# Fitting a helical minibinder to kinesin light chain

The chemical problem at this site is how to cover greasy side chains while accommodating the charged ones among them. The target, kinesin light chain from leotiomyceta, presents a largely helical surface on which methionine, leucine and tryptophan lie close to glutamate, lysine and arginine. A binder that shields the first group from water risks burying the second without partners.

Target sequence: METRKKKLGVDHPDTLLSMNNLACTWEEQGKVAEALCLQTECVRRCQHVFKPDHPHFRTILATLEKWEAEHPDVNIALRLENVSLKPGGV

Starting binder, 68 residues: NSEEKRKKLIKELAELDKEFMEIMKEYRYLVSNEEEEDEEIEEEIDEKFEELAFLAKQIEKIMNELNQ

Predicted starting complex, target first:
């Protein structure tokens, strides 16, 4: 795998698994928007860390796809918020 | 005393969760405003993600302690 990920130190596989676990916990607590945000970024980072067929990546991606299908209105709202996001904003 | 430890852990978890969400909002802002070829923003994004990852590990550890 490419050395750029190791250069920054942010893409450790155990770290990405911990973030997936947190996202799952938040979804169970009803914090769906937060879970989608976290899982989306987890997937983006996984693309640089895992081979496409790695079991951890497949699980993390499948979870995101499931939640996007279950909560389409939340996903759309998050994309619109990002386009209009205020500096330092809530 | 184990009851006091649980109360302390629950308070710490709430504080970490709040801090995580505040940093997540800043992270999303940076990602949404990332311009191509802006290495400073990319480095800041990576730093915020690492902060989120550290908090996620701490939150998971506390939740595991509470489930014992």
């Amino acid at each position: 795998m490419e050395t750029r990920k190791k250069k920054l130190g942010v893409d450790h596989p155990d770290t990405l698994l911990s973030m997936n676990n947190l996202a799952c916990t938040w979804e169970e607590q009803g914090k769906v928007a937060e879970a989608l945000c976290l899982q989306t970024e987890c997937v983006r980072r996984c693309q640089h860390v895992f081979k496409p067929d790695h079991p951890h990546f497949r699980t993390i991606l499948a979870t995101l796809e499931k939640w996007e299908a279950e909560h389409p209105d939340v996903n759309i709202a998050l994309r619109l918020e990002n386009v209009s996001l205020k500096p330092g904003g809530v | 005393n184990s009851e006091e430890k649980r109360k302390k852990l629950i308070k710490e978890l709430a504080e970490l969760d709040k801090e995580f969400m505040e940093i997540m909002k800043e992270y999303r802002y940076l990602v949404s405003n990332e311009e191509e070829e802006d290495e400073e923003i990319e480095e800041e994004i990576d730093e915020k993600f690492e902060e989120l990852a550290f908090l996620a590990k701490q939150i998971e550890k506390i939740m595991n302690e509470l489930n014992q």

All structures here are computed, and the effect of each swap is inferred from those models rather than measured.

The binder meets the target with two helices. The first lies against target Trp26, Cys37 and Leu38, and the second runs from target Val10 and Arg45 past Met19 to Thr25. Each candidate is built on the current lead, initially the starting design, and compared with it.

## Glu60Gln

The predicted effect of Glu60Gln is weaker binding. In the current lead, Glu60 on the binder's second helix hydrogen bonds to target Ser18 and Asn21. Glutamine has a similar shape but no charge, so it may hold those partners less firmly in this design. The candidate's placement is too uncertain to confirm that, and the swap is dropped.

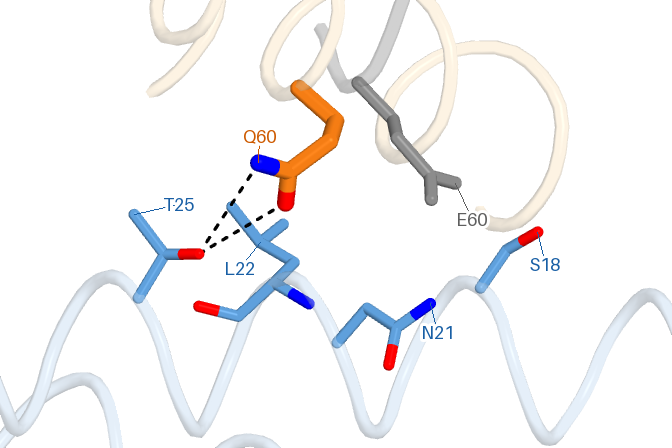
Glu60Gln near target Ser18, Asn21, Leu22 and Thr25, with the old side chain in gray, the new one in orange and target residues in blue. Here and below, any dashes link polar atoms that lie close in one sampled model; the text follows the consensus of the predictions, so the two can differ.

## Tyr27Leu

The Tyr27Leu candidate is predicted to bind less strongly than the current lead. Tyr27, on the binder's first helix, rests against target Glu41. Leucine is shorter and lacks both the flat ring and the hydroxyl, which plausibly makes it a poorer neighbor for a charged residue. No dependable complex emerges, and tyrosine stays.

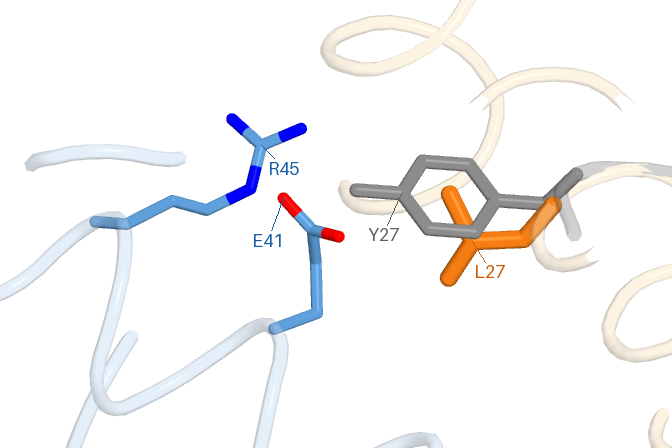
Tyr27Leu beside target Glu41 and Arg45.

## Met24Leu + Tyr27Val + Glu50Ala

With Met24Leu + Tyr27Val + Glu50Ala, computed affinity falls. Before the swaps, binder Met24 covers target Cys37 and Leu38, Tyr27 meets target Glu41, and Glu50 touches target Val10. Afterward the binder cannot be positioned reliably. Losing the ring at 27 is a reasonable suspect, given the leucine result, but the swaps cannot be separated here and the set is discarded.

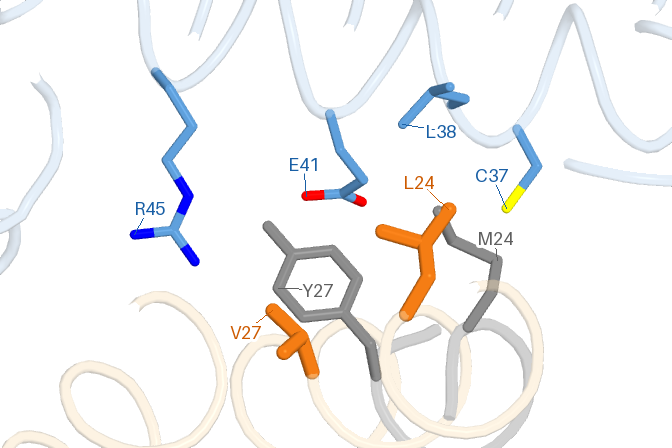
Met24Leu and Tyr27Val with target Cys37, Leu38, Glu41 and Arg45.

## Phe49Gln

Phe49Gln loosens the binder's predicted grip. Phe49, on the second helix, sits among target Val10, Leu16, Met19 and Arg45. A polar amide offers these neighbors much less nonpolar surface and is costlier to take out of water. That is the likely reason, although the candidate has no trustworthy binding geometry to inspect. Phenylalanine stays.

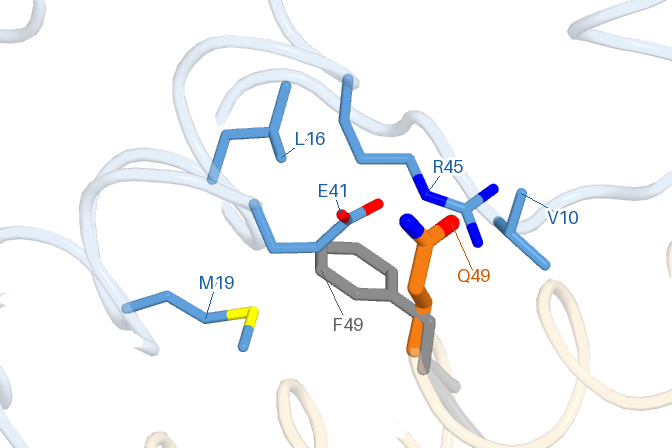
Phe49Gln, laid onto the earlier design's pose, among target Val10, Leu16, Met19, Glu41 and Arg45.

## Asp46Gly

Binding is expected to weaken with Asp46Gly. Binder Asp46 forms a salt bridge with target Arg45 and leans on target Val10. Glycine removes the side chain and also tends to destabilize a helix, so either effect could matter. The model leaves the new interface unresolved, and the current lead is unchanged.

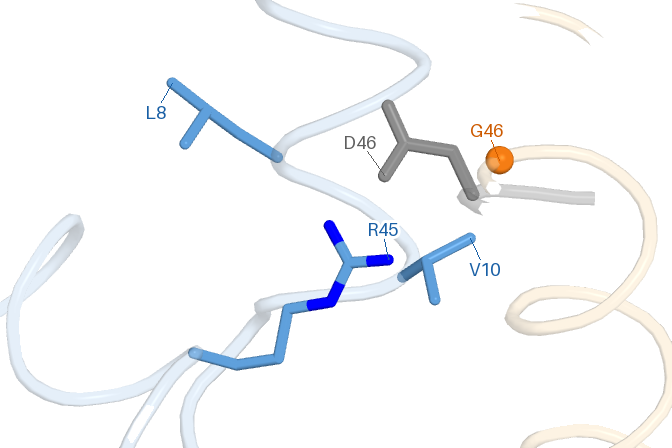
Asp46Gly near target Leu8, Val10 and Arg45.

## Ala56Phe

The Ala56Phe candidate binds less strongly than the current lead in the prediction. The methyl group of binder Ala56 touches target Met19, suggesting that the helix runs close to the target here. A phenyl ring may need more room than exists, though without a settled pose, crowding remains an inference. The swap is set aside.

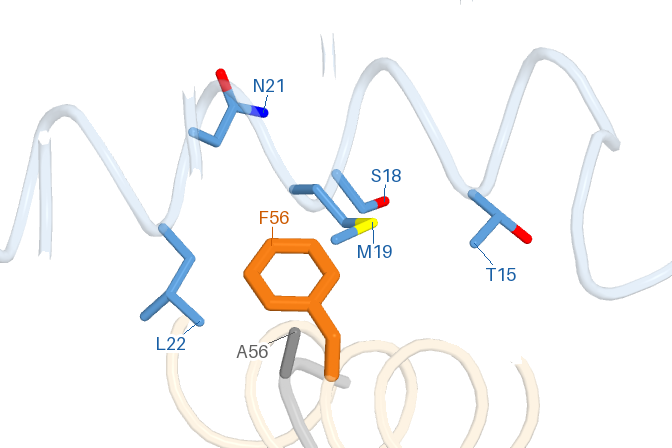
Ala56Phe facing target Thr15, Ser18, Met19, Asn21 and Leu22.

## Asp17Glu

For Asp17Glu, predicted affinity rises. Asp17, on the binder's first helix, lies against target Trp26, hydrogen bonds to it, and forms a salt bridge with target Lys31. Glutamate does all the same things, so the contacts alone do not explain the gain. Its extra methylene may allow a more comfortable reach, and it is generally the better helix former. This candidate becomes the current lead.

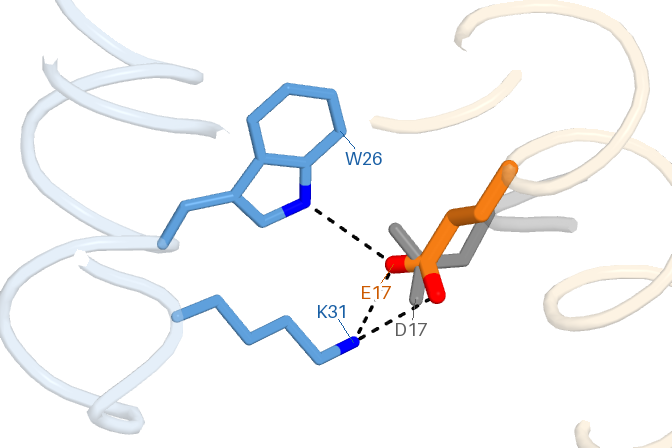
Asp17Glu with target Trp26 and Lys31.

## Glu17Val

Glu17Val loosens the modelled grip considerably. Valine can neither accept a hydrogen bond from target Trp26 nor pair with target Lys31, and the candidate finds no convincing seat on the target. The carboxylate shared by aspartate and glutamate appears to be what counts, so Glu17 is retained.

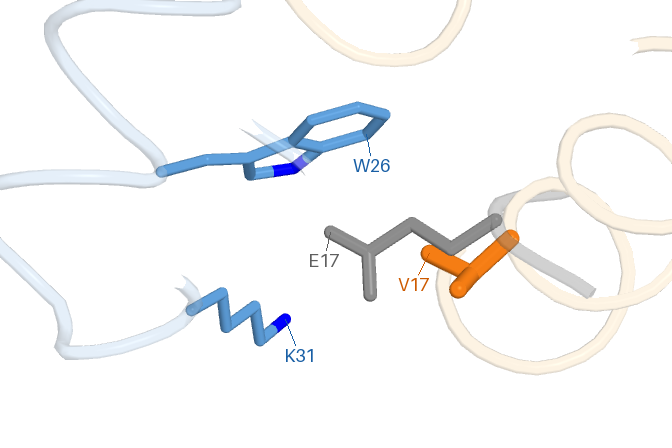
Glu17Val, laid onto the earlier design's pose, beside target Trp26 and Lys31.

## Phe20Trp + Glu50Arg + Ala56Arg

The predicted result of Phe20Trp + Glu50Arg + Ala56Arg is much weaker binding. In the current lead, binder Phe20 nestles against target Trp26 and Leu38, Glu50 touches target Val10, and Ala56 grazes target Met19 and Leu22. The swaps enlarge an already fitted ring and put long, positive side chains by nonpolar residues. Any of them could be responsible, and the complex is too poorly defined to say which. None is kept.

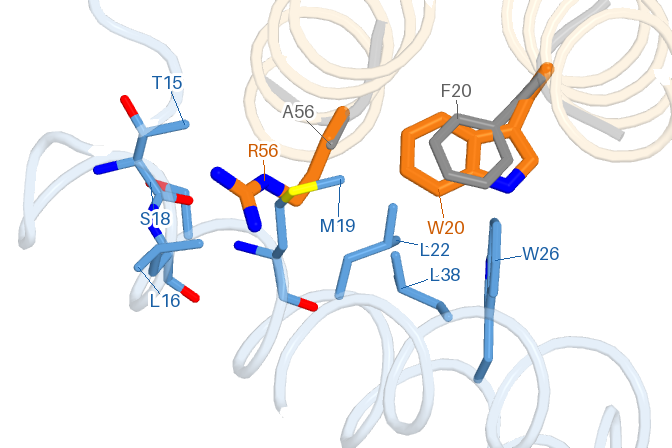
Phe20Trp and Ala56Arg, laid onto the earlier design's pose, with target Thr15, Leu16, Ser18, Met19, Leu22, Trp26 and Leu38.

## Phe49Trp

The Phe49Trp candidate is predicted to bind far more strongly than the current lead. Binder Phe49 contacts target Leu16, Met19 and Arg45, whereas tryptophan keeps Met19 and Arg45 and exchanges Leu16 for Glu41. The binder's first helix benefits too, with Phe20 now reaching target Met19 and Met21 reaching target Cys37.

The broad indole probably suits a spot where a methionine adjoins charged side chains, since it offers both a nonpolar face and a polar NH. Together with the glutamine result, this suggests a preference for a large aromatic group. The candidate takes over as the current lead.

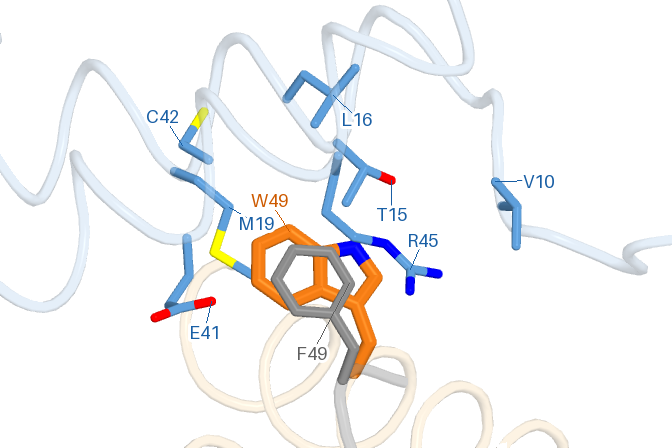
Phe49Trp among target Val10, Thr15, Leu16, Met19, Glu41, Cys42 and Arg45.

## Glu39Ala

With Glu39Ala, computed affinity stays about level. Position 39, on the binder's second helix, makes no lasting contact with the target as either residue, so there is presumably little to gain or lose. The current lead keeps its glutamate.

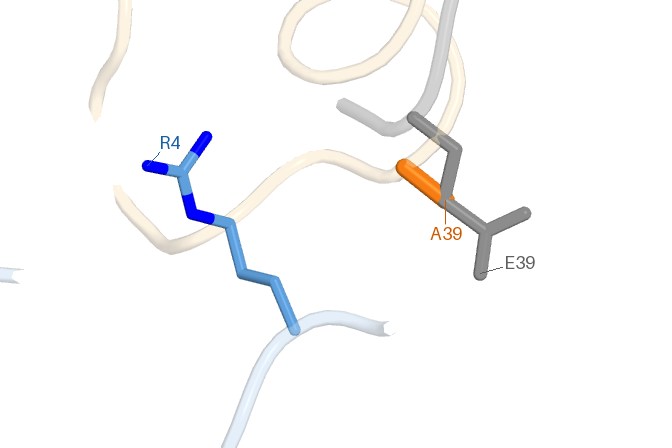
Glu39Ala with target Arg4.

## Glu39Leu + Glu42Arg + Glu60Gln

Glu39Leu + Glu42Arg + Glu60Gln leaves the predicted grip much as it was. Binder positions 39 and 42 have no persistent target partner before or after. Glu60 only brushes target Ser18 and Asn21 in the current lead, and Gln60 hydrogen bonds to the backbone of Ser18.

Glu60Gln on its own was unfavorable in the starting design, where the glutamate was more engaged. Its cost may depend on that engagement, although the accompanying swaps could also mask it. The set is not adopted.

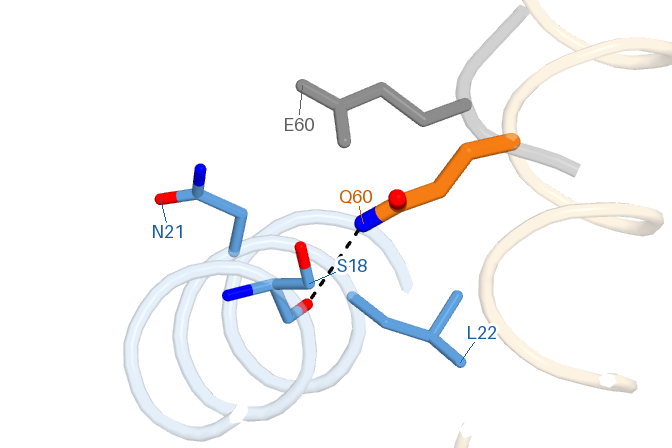
Glu60Gln near target Ser18, Asn21 and Leu22.

## Met24Leu + Glu50Ala + Ala56Val

Binding is expected to strengthen with Met24Leu + Glu50Ala + Ala56Val. Binder Leu24 preserves methionine's contacts with target Cys37 and Leu38 but gives up Glu41. Position 50 remains marginal, going from a light touch on target Leu8 and Val10 to one on Val10 alone. Where Ala56 scarcely reached target Met19 and Leu22, Val56 fits against both, and against Ser18.

Elsewhere, binder Glu60 gains a hydrogen bond to target Ser18, while Met21 loses target Cys37 and Arg28 loses its hydrogen bond to the backbone of target Leu78. Valine filling a gap too small for phenylalanine is an attractive explanation, but no candidate isolates it. Met24Leu and Glu50Ala also appeared in the unfavorable set containing Tyr27Val, so that result did not rule them out. All three swaps pass into the new current lead.

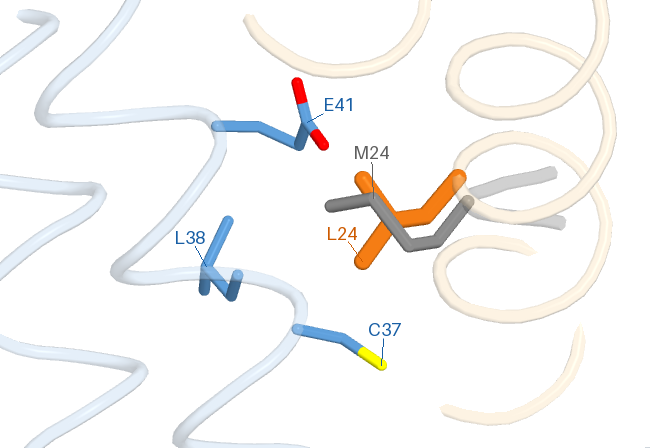
Met24Leu with target Cys37, Leu38 and Glu41.

## Leu52Phe

The Leu52Phe candidate binds much less strongly than the current lead in the model. Binder Leu52 just skims target Met19, and phenylalanine presses against it. Binder Trp49 also picks up target Leu16, and Glu60 packs against target Ser18. These added contacts do not explain the loss. The ring might disturb the fit around Met19, but that is conjecture. Leucine stays.

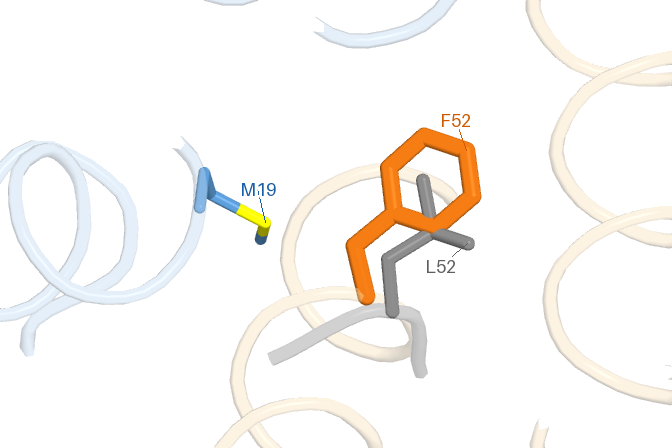
Leu52Phe next to target Met19.

## Glu17Val in a different background

When Glu17Val is made in the current lead, predicted affinity falls sharply. This time the new interface can be read: binder Val17 lies against target Trp26, but glutamate's hydrogen bond to that residue and its salt bridge to target Lys31 are gone. Nonpolar contact seems a poor substitute, even with the gains made elsewhere, and Glu17 is retained.

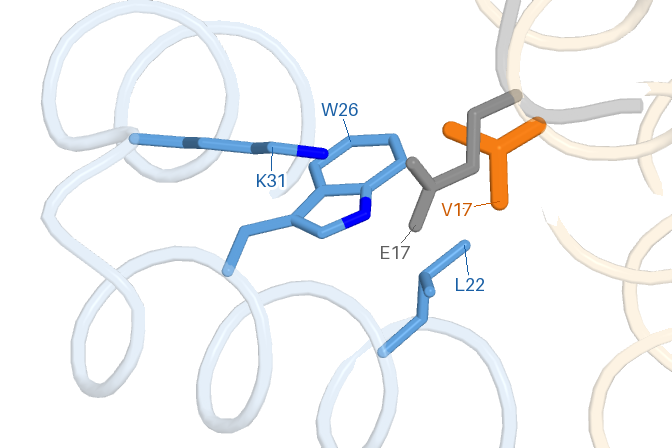
Glu17Val with target Leu22, Trp26 and Lys31.

## Tyr27Phe + Ile45Leu + Ile59Asp

Tyr27Phe + Ile45Leu + Ile59Asp greatly loosens the computed grip. Binder Phe27 still meets target Glu41 but lacks the hydrogen bond that tyrosine makes to target Arg45. Binder position 45 only grazes that arginine as either residue. Binder Ile59 covers target Leu22, whereas Asp59 makes no sustained contact.

Farther off, binder Arg28, Val31 and Met63 lose their packing against target Glu41, Arg44 and Thr25, respectively, although Trp49 gains contact with target Cys42 and Glu60 with target Ser18. The missing hydroxyl and the charge placed by a leucine are both plausible causes, and they cannot be disentangled. The set is discarded.

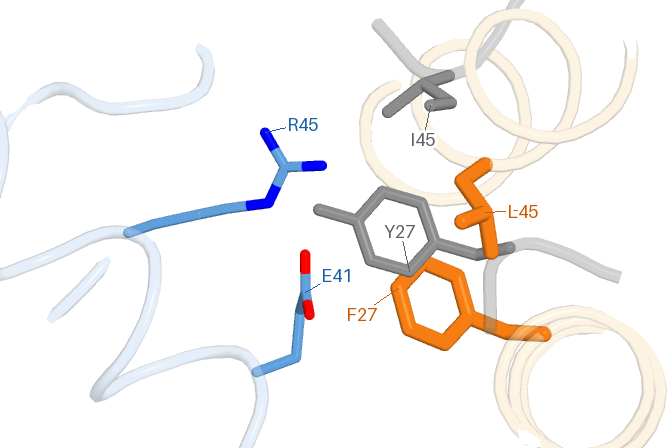
Tyr27Phe and Ile45Leu near target Glu41 and Arg45.

## The resulting design

The best design overall carries Asp17Glu + Met24Leu + Phe49Trp + Glu50Ala + Ala56Val. It is predicted to bind far more strongly than the starting design, with a confidently modelled interface.

Final binder sequence: NSEEKRKKLIKELAELEKEFMEILKEYRYLVSNEEEEDEEIEEEIDEKWAELAFLVKQIEKIMNELNQ

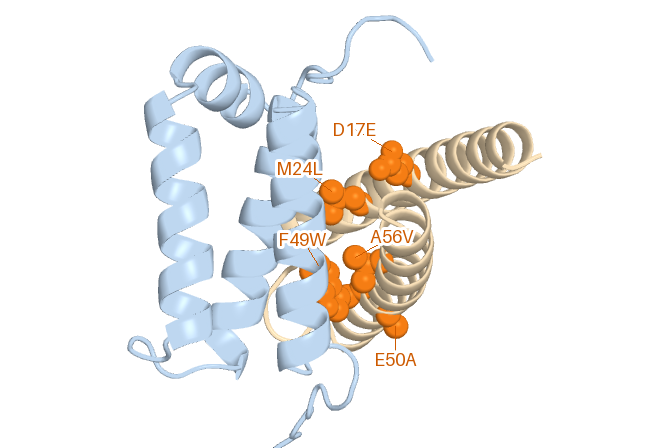
The whole final complex, with the target in pale blue, the binder in pale orange and the side chains that differ from the start as orange spheres.

## What this target wants

The predictions favor a nonpolar center with matched polar partners around it. The clearest preference is for tryptophan at binder position 49, which in the final model spans target Val10, Met19, Glu41 and Arg45, with hydrogen bonding to Asp11 and the Val10 backbone. Binder position 17 needs a carboxylate, preferably glutamate, for target Trp26 and Lys31. Binder Tyr27 and Asp46 are worth keeping as partners for target Arg45.

Binder Phe20, Met21, Leu24, Val56, Ile59 and Met63 cover the surface around target Met19, Leu22, Trp26 and Leu38, although their individual contributions are not established. At the edges, binder Arg28 pairs with target Glu41, Lys57 pairs with target Asp14, and Glu60 hydrogen bonds to target Ser18. Binder positions 39 and 42 appear tolerant.

The models argue against valine at binder position 17, glycine at 46, glutamine at 49, an aliphatic residue at 27 and phenylalanine at 52 or 56. Charges at 56 or 59 are suspect, though they were tried only in combination. Added bulk is favored only where it fits, and extra contact alone does not assure stronger predicted binding.